The target is a DUF4404 family protein from Granulosicoccus.

Target sequence: MTNKLELGKAIQELRSEIETLEDSDVETRNNLAQLADLMDAQLIGEPLSEDPSTAESVMALVETYEAKYPRVTAMANDLMTRLAAMGI

Starting binder sequence: ELLFILAVEKYMLRRLEREGYKDYEFFNEFKTFIDEEEKKIYKLYKKYREKEKKGKPDPKKFLKEIDKFKDKLVKMFKKFLKELEEAKKNN

Modelled complex:
């Protein structure tokens, strides 16, 4: 219960950080937001897709932003790790 | 859920390999585990889809198998994360 609330809040913080990326175009923000959408779907039990290639594709896009947006990608990495370790 | 967990664990392996962890025994052990489990997981989904096409799906058995793989992936991921933290303390 409490862990899901904390994760939901952290995902909202990630979305807020994505919106404040001044040097980003709309495509970049949409790609990063897609990761947040995937996390939300896992948290509420409503998966975006049963196909593993969708999740892998989204994560691969995030990898391309690690050098330019280290804070946002670090937040995303922490959230992905927490979700996977909890088995949600 | 299981597929998300698998994707995260594969992503972590790729990222940490770039960060120079590929020479660690615990990293290679986890990588080998993930490589083998991925094959088994895809085979499980393929088998279920085949039964579904024949009108004979067994969703209860499928979900039971999913939970077994999920438990293994989570357990080994926690072990991996713990060993990774120890390695970071020495770097």
């Amino acid at each position: 219960m409490t862990n899901k609330l904390e994760l939901g809040k952290a995902i909202q913080e990630l979305r807020s950080e994505i919106e404040t990326l001044e040097d980003s175009d709309v495509e970049t923000r949409n790609n990063l937001a897609q990761l947040a959408d995937l996390m939300d779907a896992q948290l509420i039990g409503e998966p975006l897709s049963e196909d593993p290639s969708t999740a892998e594709s989204v994560m691969a896009l995030v990898e391309t932003y690690e050098a330019k947006y280290p804070r946002v990608t670090a937040m995303a990495n922490d959230l992905m790790t927490r979700l996977a370790a909890m088995g949600i | 859920e299981l597929l998300f967990i698998l994707a995260v664990e594969k992503y972590m392996l790729r990222r940490l390999e770039r960060e120079g962890y590929k020479d660690y025994e615990f990293f290679n052990e986890f990588k080998t585990f993930i490589d083998e489990e991925e094959k088994k997981i895809y085979k499980l989904y393929k088998k279920y889809r085949e039964k579904e096409k024949k009108g004979k799906p067994d969703p209860k058995k499928f979900l039971k198998e999913i939970d077994k793989f999920k438990d293994k992936l989570v357990k080994m991921f926690k072990k991996f994360l713990k060993e990774l933290e120890e390695a970071k303390k020495n770097n």

None of these binders was made or assayed; all structures and binding effects are predictions.

## Round 1: Glu1Leu and Arg14Tyr

Together, Glu1Leu and Arg14Tyr made the modelled interaction much weaker than that of the starting design, which remained the reference. Binder Glu1 had rested against target Ile88, and Arg14 had formed a salt bridge with target Glu63. Tyrosine cannot supply that charge, but the variant had no reliable placement, and neither mutation could be blamed alone.

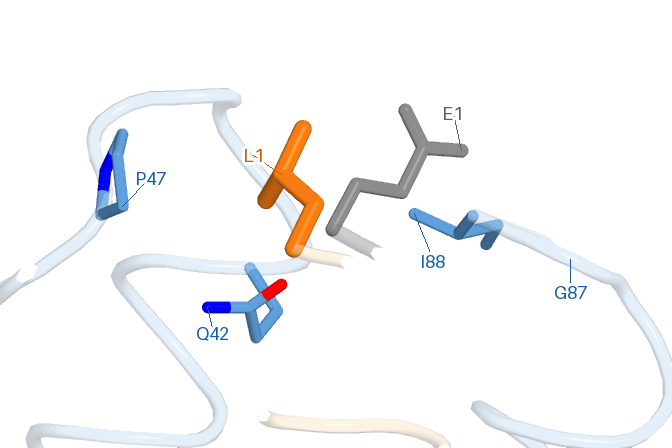
Glu1Leu overlaid on the earlier pose near target Gln42 and Ile88, with the old side chain gray, the new one orange and target residues blue. The close-ups each come from a single predicted structure, whose polar contacts are dashed; the text goes by what most predictions agree on, which may be fewer bonds.

## Round 2: Phe4Thr

Phe4Thr greatly weakened the modelled interaction. On the binder's first helix, Phe4 had nestled among target Leu38, Gln42, Met59 and Leu83. Small, polar threonine probably could not fill this largely hydrophobic pocket, and no dependable complex emerged.

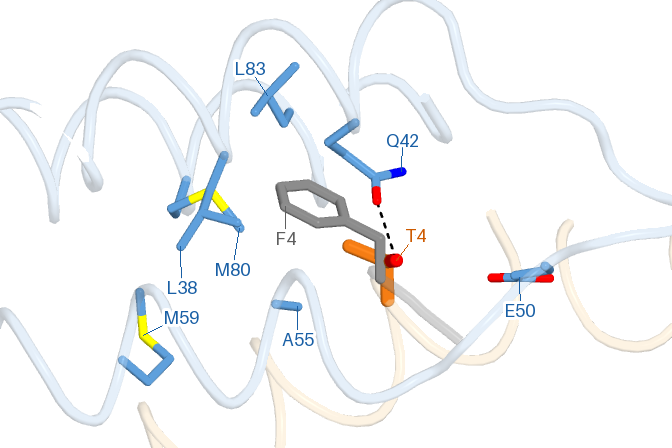
Phe4Thr with target Leu38, Gln42, Met59 and Leu83.

## Round 3: Leu81Ile

With Leu81Ile, the modelled interaction was far weaker, and the binder's position became uncertain. Leu81, on its third helix, had leaned on target Thr81. Isoleucine branches closer to the backbone and may fit differently, though this modest contact hardly explained so large a loss.

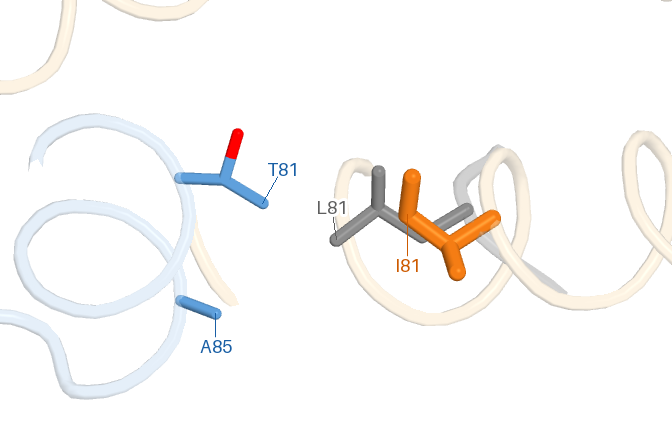
Leu81Ile overlaid on the earlier pose beside target Thr81 and Ala85.

## Round 4: Met12Asn and Tyr42His

Met12Asn with Tyr42His strengthened the modelled interaction, and this variant became the reference. Met12 had only grazed target Thr81, whereas the Asn12 amide hydrogen-bonded to it. On the second helix, His42 kept little of tyrosine's packing against target Pro52, while binder Phe4 gained contact with target Met39. The hydrogen bond plausibly helped, but neither mutation was tested alone.

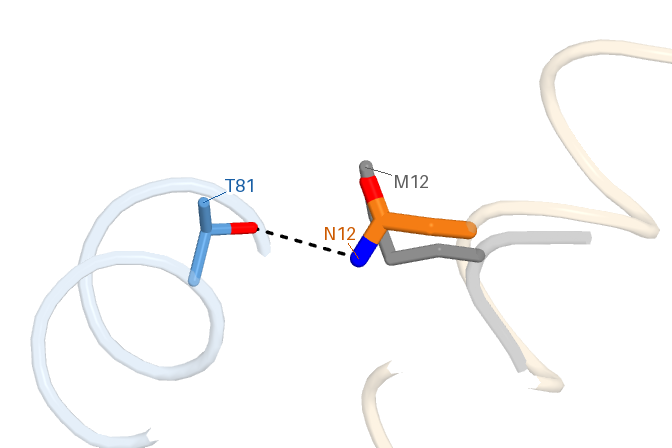
Met12Asn beside target Thr81.

## Round 5: Arg18Asp

The modelled interaction became weaker with Arg18Asp. Binder Arg18 had formed salt bridges with target Glu63 and Glu66; aspartate removed them and placed a negative charge near Glu63. Binder Arg15 picked up a bridge to Glu66, perhaps partly compensating, while Phe4 lost contact with target Leu38 and Met39.

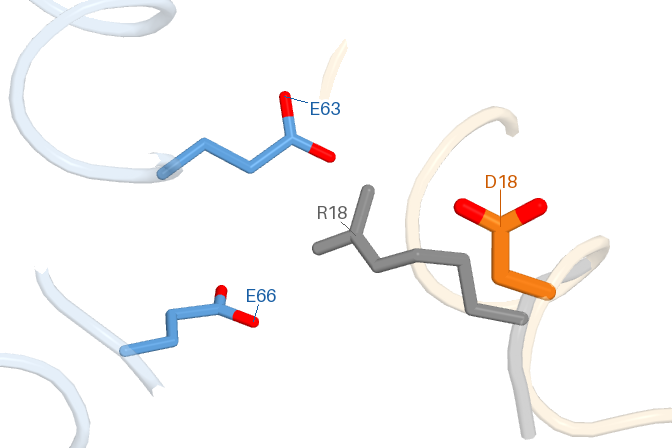
Arg18Asp with target Glu63 and Glu66.

## Round 6: Ala7Trp, Lys70Arg and Leu81Arg

Combining Ala7Trp, Lys70Arg and Leu81Arg left the modelled interaction much weaker. Trp7 kept alanine's contacts, reached target Pro52 and hydrogen-bonded to target Glu56. Arg70, like lysine, only skimmed target Gly87, and Arg81 lost leucine's packing against target Thr81. Binder Tyr11 and Arg18 also lost their bonds to target Glu66, and Asn12 its bond to Thr81. The bulky tryptophan may have shifted the helix, although the change at binder position 81 was also suspect.

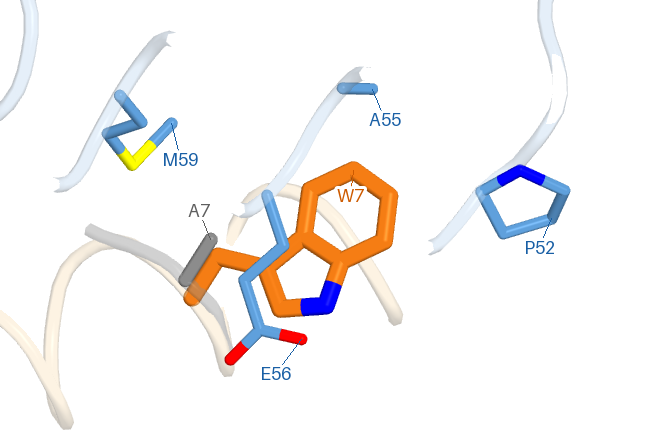
Ala7Trp with target Pro52, Ala55, Glu56 and Met59.

## Round 7: Arg15Tyr, Phe77Tyr and Lys78Glu

A large weakening of the modelled interaction followed Arg15Tyr, Phe77Tyr and Lys78Glu, leaving no credible pose. Arg15 and Lys78 had made only glancing contacts, but Phe77 had covered target Thr81, Ala84 and Ala85. An added hydroxyl might suit that patch poorly, or the binder's loss of positive charge might have mattered against this acidic target.

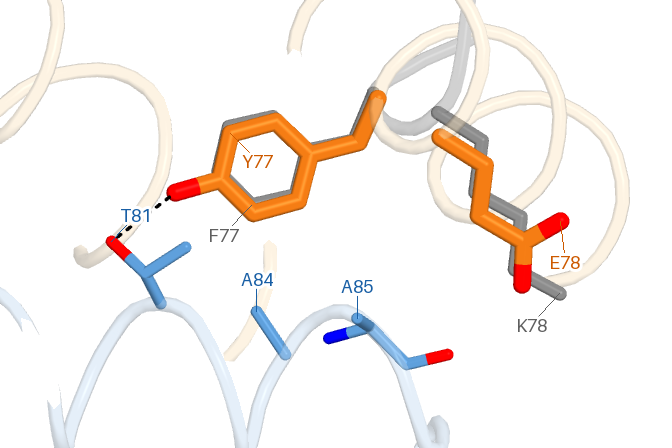
Phe77Tyr and Lys78Glu near target Thr81, Ala84 and Ala85.

## Round 8: Leu3Lys and Ile5Met

Leu3Lys and Ile5Met gave a weaker modelled interaction. Lys3 preserved leucine's contact with target Pro52, while Met5 kept target Gly87 but traded Ala84 for Ile88. Binder Ala7 lost contact with target Ala55, and Tyr11 no longer hydrogen-bonded to target Glu66, suggesting that the pair disturbed the seating of the first helix.

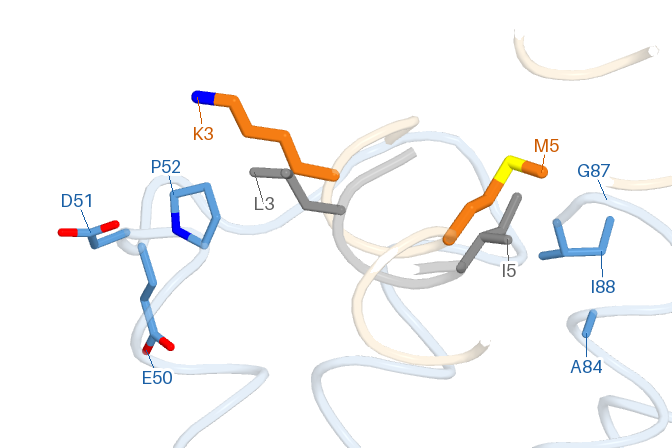
Ile5Met and Leu3Lys with target Pro52, Ala84, Gly87 and Ile88.

## Round 9: Phe4Leu and Ile5Pro

The modelled interaction weakened sharply with Phe4Leu and Ile5Pro, and no trustworthy arrangement was found. Leucine offered the target's pocket less bulk than phenylalanine. Proline, which lacks a backbone amide hydrogen, could have distorted the helix where Ile5 had met target Ala84 and Gly87. Either might have been responsible.

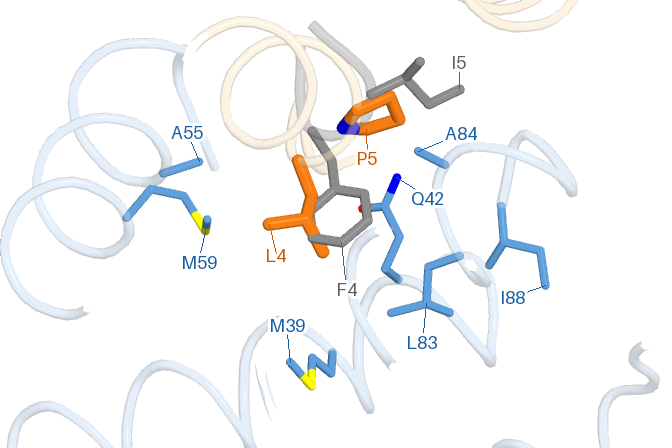
Phe4Leu and Ile5Pro near target Met59, Leu83 and Ala84.

## Round 10: Phe4Val, Ile5Gly and His42Ser

Phe4Val, Ile5Gly and His42Ser produced a far weaker modelled interaction, with the binder's location unresolved. His42 had scarcely reached target Pro52, so the likelier cause was the hydrophobic surface removed at binder positions 4 and 5. Glycine also tends to destabilize helices.

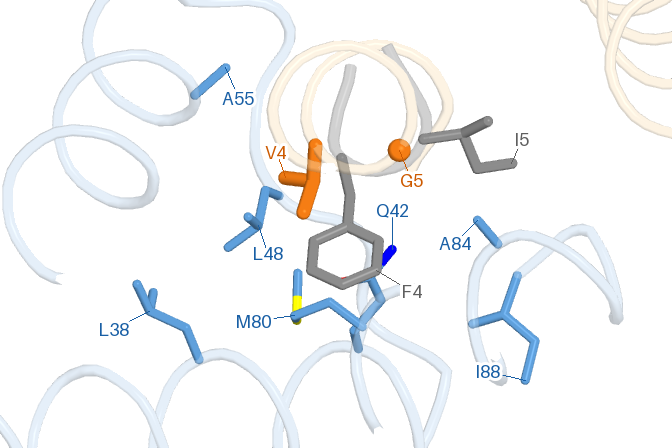
Phe4Val and Ile5Gly near target Leu38, Met80 and Ala84.

## Round 11: Leu63Glu, Lys78Arg and Glu83Lys

Leu63Glu, Lys78Arg and Glu83Lys, all on the third helix, made the modelled interaction stronger and were carried into the new reference. Where Lys78 had merely brushed target Ala85, Arg78 lay against it and hydrogen-bonded to its backbone, a role suited to arginine's long, donor-rich side chain. Binder Val74 also met target Gly87. Binder positions 63 and 83 had no persistent target contact before or after, though indirect contributions remained possible.

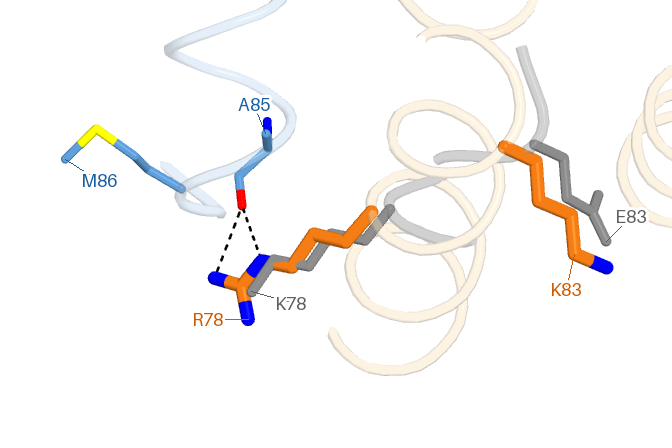
Lys78Arg and Glu83Lys, shown with target Ala85 and Met86.

## Round 12: Arg18Leu

Arg18Leu made the modelled interaction much weaker. Leucine gave up the salt bridges to target Glu63 and Glu66 and found no lasting contact, while binder Val74 lost target Gly87. Since both acidic and neutral replacements had fared poorly, arginine's charge pairing itself appeared important.

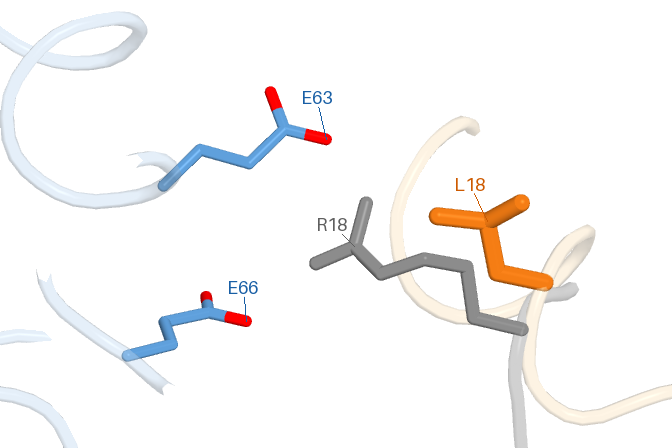
Arg18Leu with target Glu63 and Glu66.

## Round 13: Phe77Val

Under Phe77Val, the modelled interaction weakened greatly. Valine retained target Ala85 but no longer reached Thr81 or Ala84, and binder Ile5 and Val74 lost target Gly87. A new hydrogen bond from binder Asn12 to target Asn77 did not compensate. Phenylalanine's broad, nonpolar ring seemed well matched to this stretch of small residues.

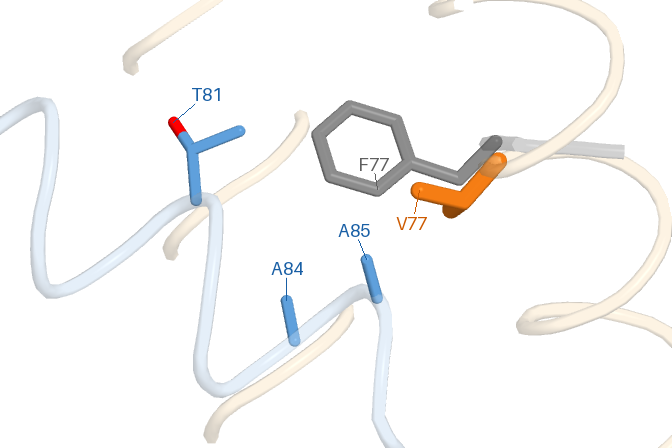
Phe77Val with target Thr81, Ala84 and Ala85.

## Round 14: Glu38Asp

Glu38Asp left the modelled interaction about the same and was not retained. On the binder's second helix, the shorter side chain still held a negative charge near target Glu56, so any repulsion presumably persisted. The backbone of binder Glu1 gained a hydrogen bond to target Gln42 without evident benefit.

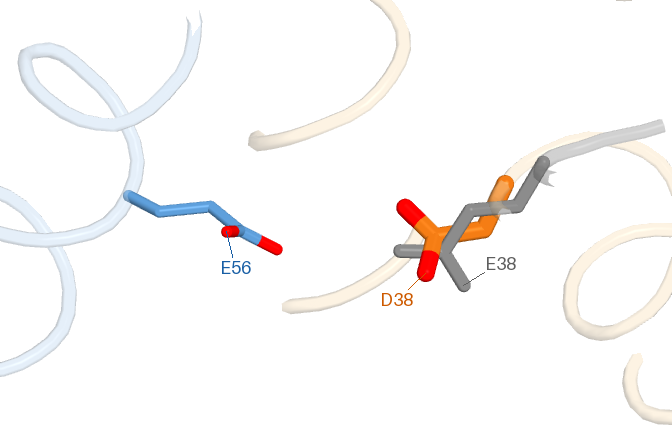
Glu38Asp beside target Glu56.

## Round 15: Glu1Ser

Glu1Ser yielded a stronger modelled interaction and became the reference. Glu1 had by then made only light contact with target Gln42, Leu48 and Ile88. The Ser1 backbone hydrogen-bonded to Gln42 and to the backbone of Ile88, and binder Phe4 added contact with target Met80. A small, uncharged side chain probably let the terminus settle closer.

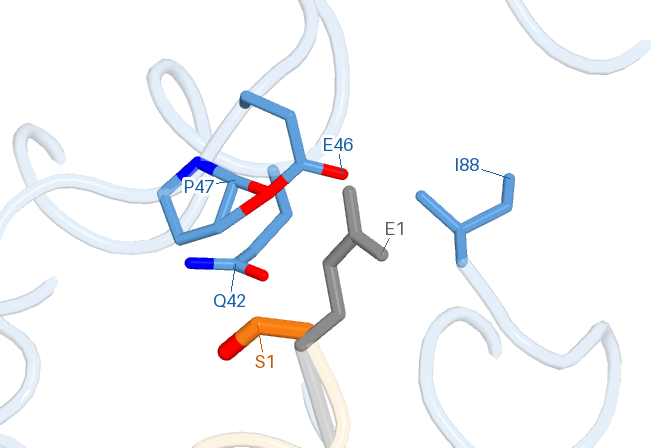
Glu1Ser with target Gln42, Glu46, Pro47 and Ile88.

## Round 16: Glu9Ala, Asp23Gly and Lys46Arg

The modelled interaction was essentially unchanged by Glu9Ala, Asp23Gly and Lys46Arg, and the reference stood. None of these binder positions engaged the target consistently before or after. Some contacts elsewhere lapsed at no apparent cost, including binder Arg49's hydrogen bond to the target Glu50 backbone.

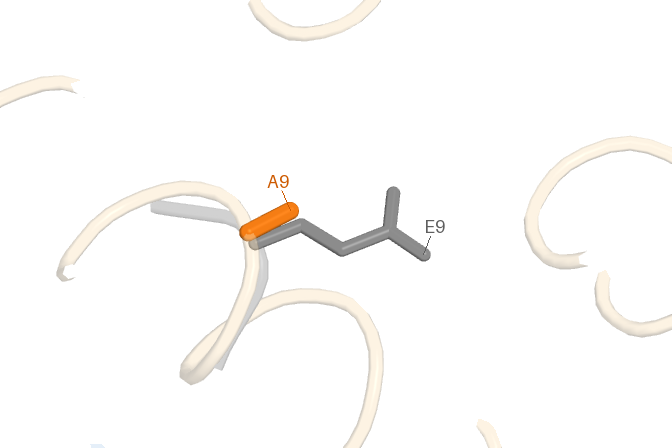
Glu9Ala, with no target residue close enough to draw.

## Round 17: Phe69His

Phe69His made little difference to the modelled interaction and was not kept. Neither ring maintained contact with the target from this site on the third helix, which probably explained the tolerance.

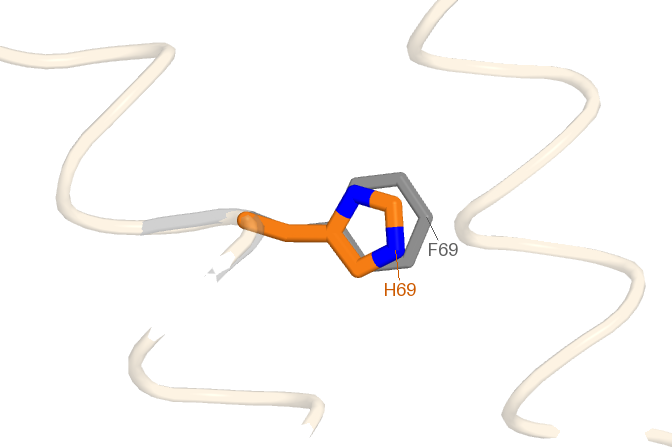
Phe69His, with no target residue in range.

## Round 18: Pro59Lys

With Pro59Lys, the modelled interaction held steady, and so did the reference. Neither proline nor lysine made sustained target contact from this third-helix position, so the added charge apparently found no partner.

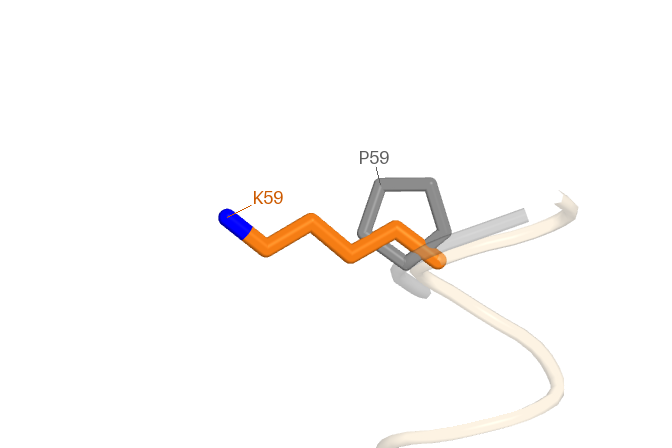
Pro59Lys, with no target residue nearby.

## What the predictions favor

The best design came from round 15 and carried Glu1Ser, Met12Asn, Tyr42His, Leu63Glu, Lys78Arg and Glu83Lys. Its modelled interaction was much stronger than that of the starting design, and its interface was predicted with confidence.

Final binder sequence: SLLFILAVEKYNLRRLEREGYKDYEFFNEFKTFIDEEEKKIHKLYKKYREKEKKGKPDPKKFEKEIDKFKDKLVKMFRKFLKKLEEAKKNN

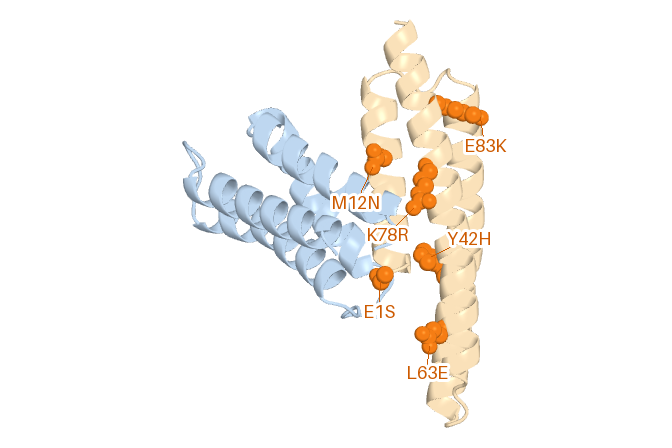
The final complex, with the target pale blue, the binder pale orange and side chains differing from the start as orange spheres.

The predictions favored a hydrophobic core with phenylalanine at binder position 4, among target Leu38, Met39, Met59, Met80 and Leu83, and at position 77, over target Thr81, Ala84 and Ala85. Binder Leu3, Ile5, Ala7, Val8, Tyr11 and Leu81 completed the packing, with Leu81 sensitive even to isoleucine.

Around this core, they favored positive side chains facing the target's acidic helix. The clearest case was Arg18, paired with target Glu63 and Glu66; binder Arg14 and Lys10 bridged to Glu63 and Glu56, respectively. Small, uncharged Ser1 suited the terminus, and the hydrogen bonds of Asn12 and Arg78 accompanied predicted gains, although neither was tested alone.

The predictions argued against shrinking Phe4 or Phe77, removing the positive charge at position 18, or replacing Leu81. On evidence from combined mutations only, they also disfavored proline or glycine at position 5 and a bulky residue at position 7.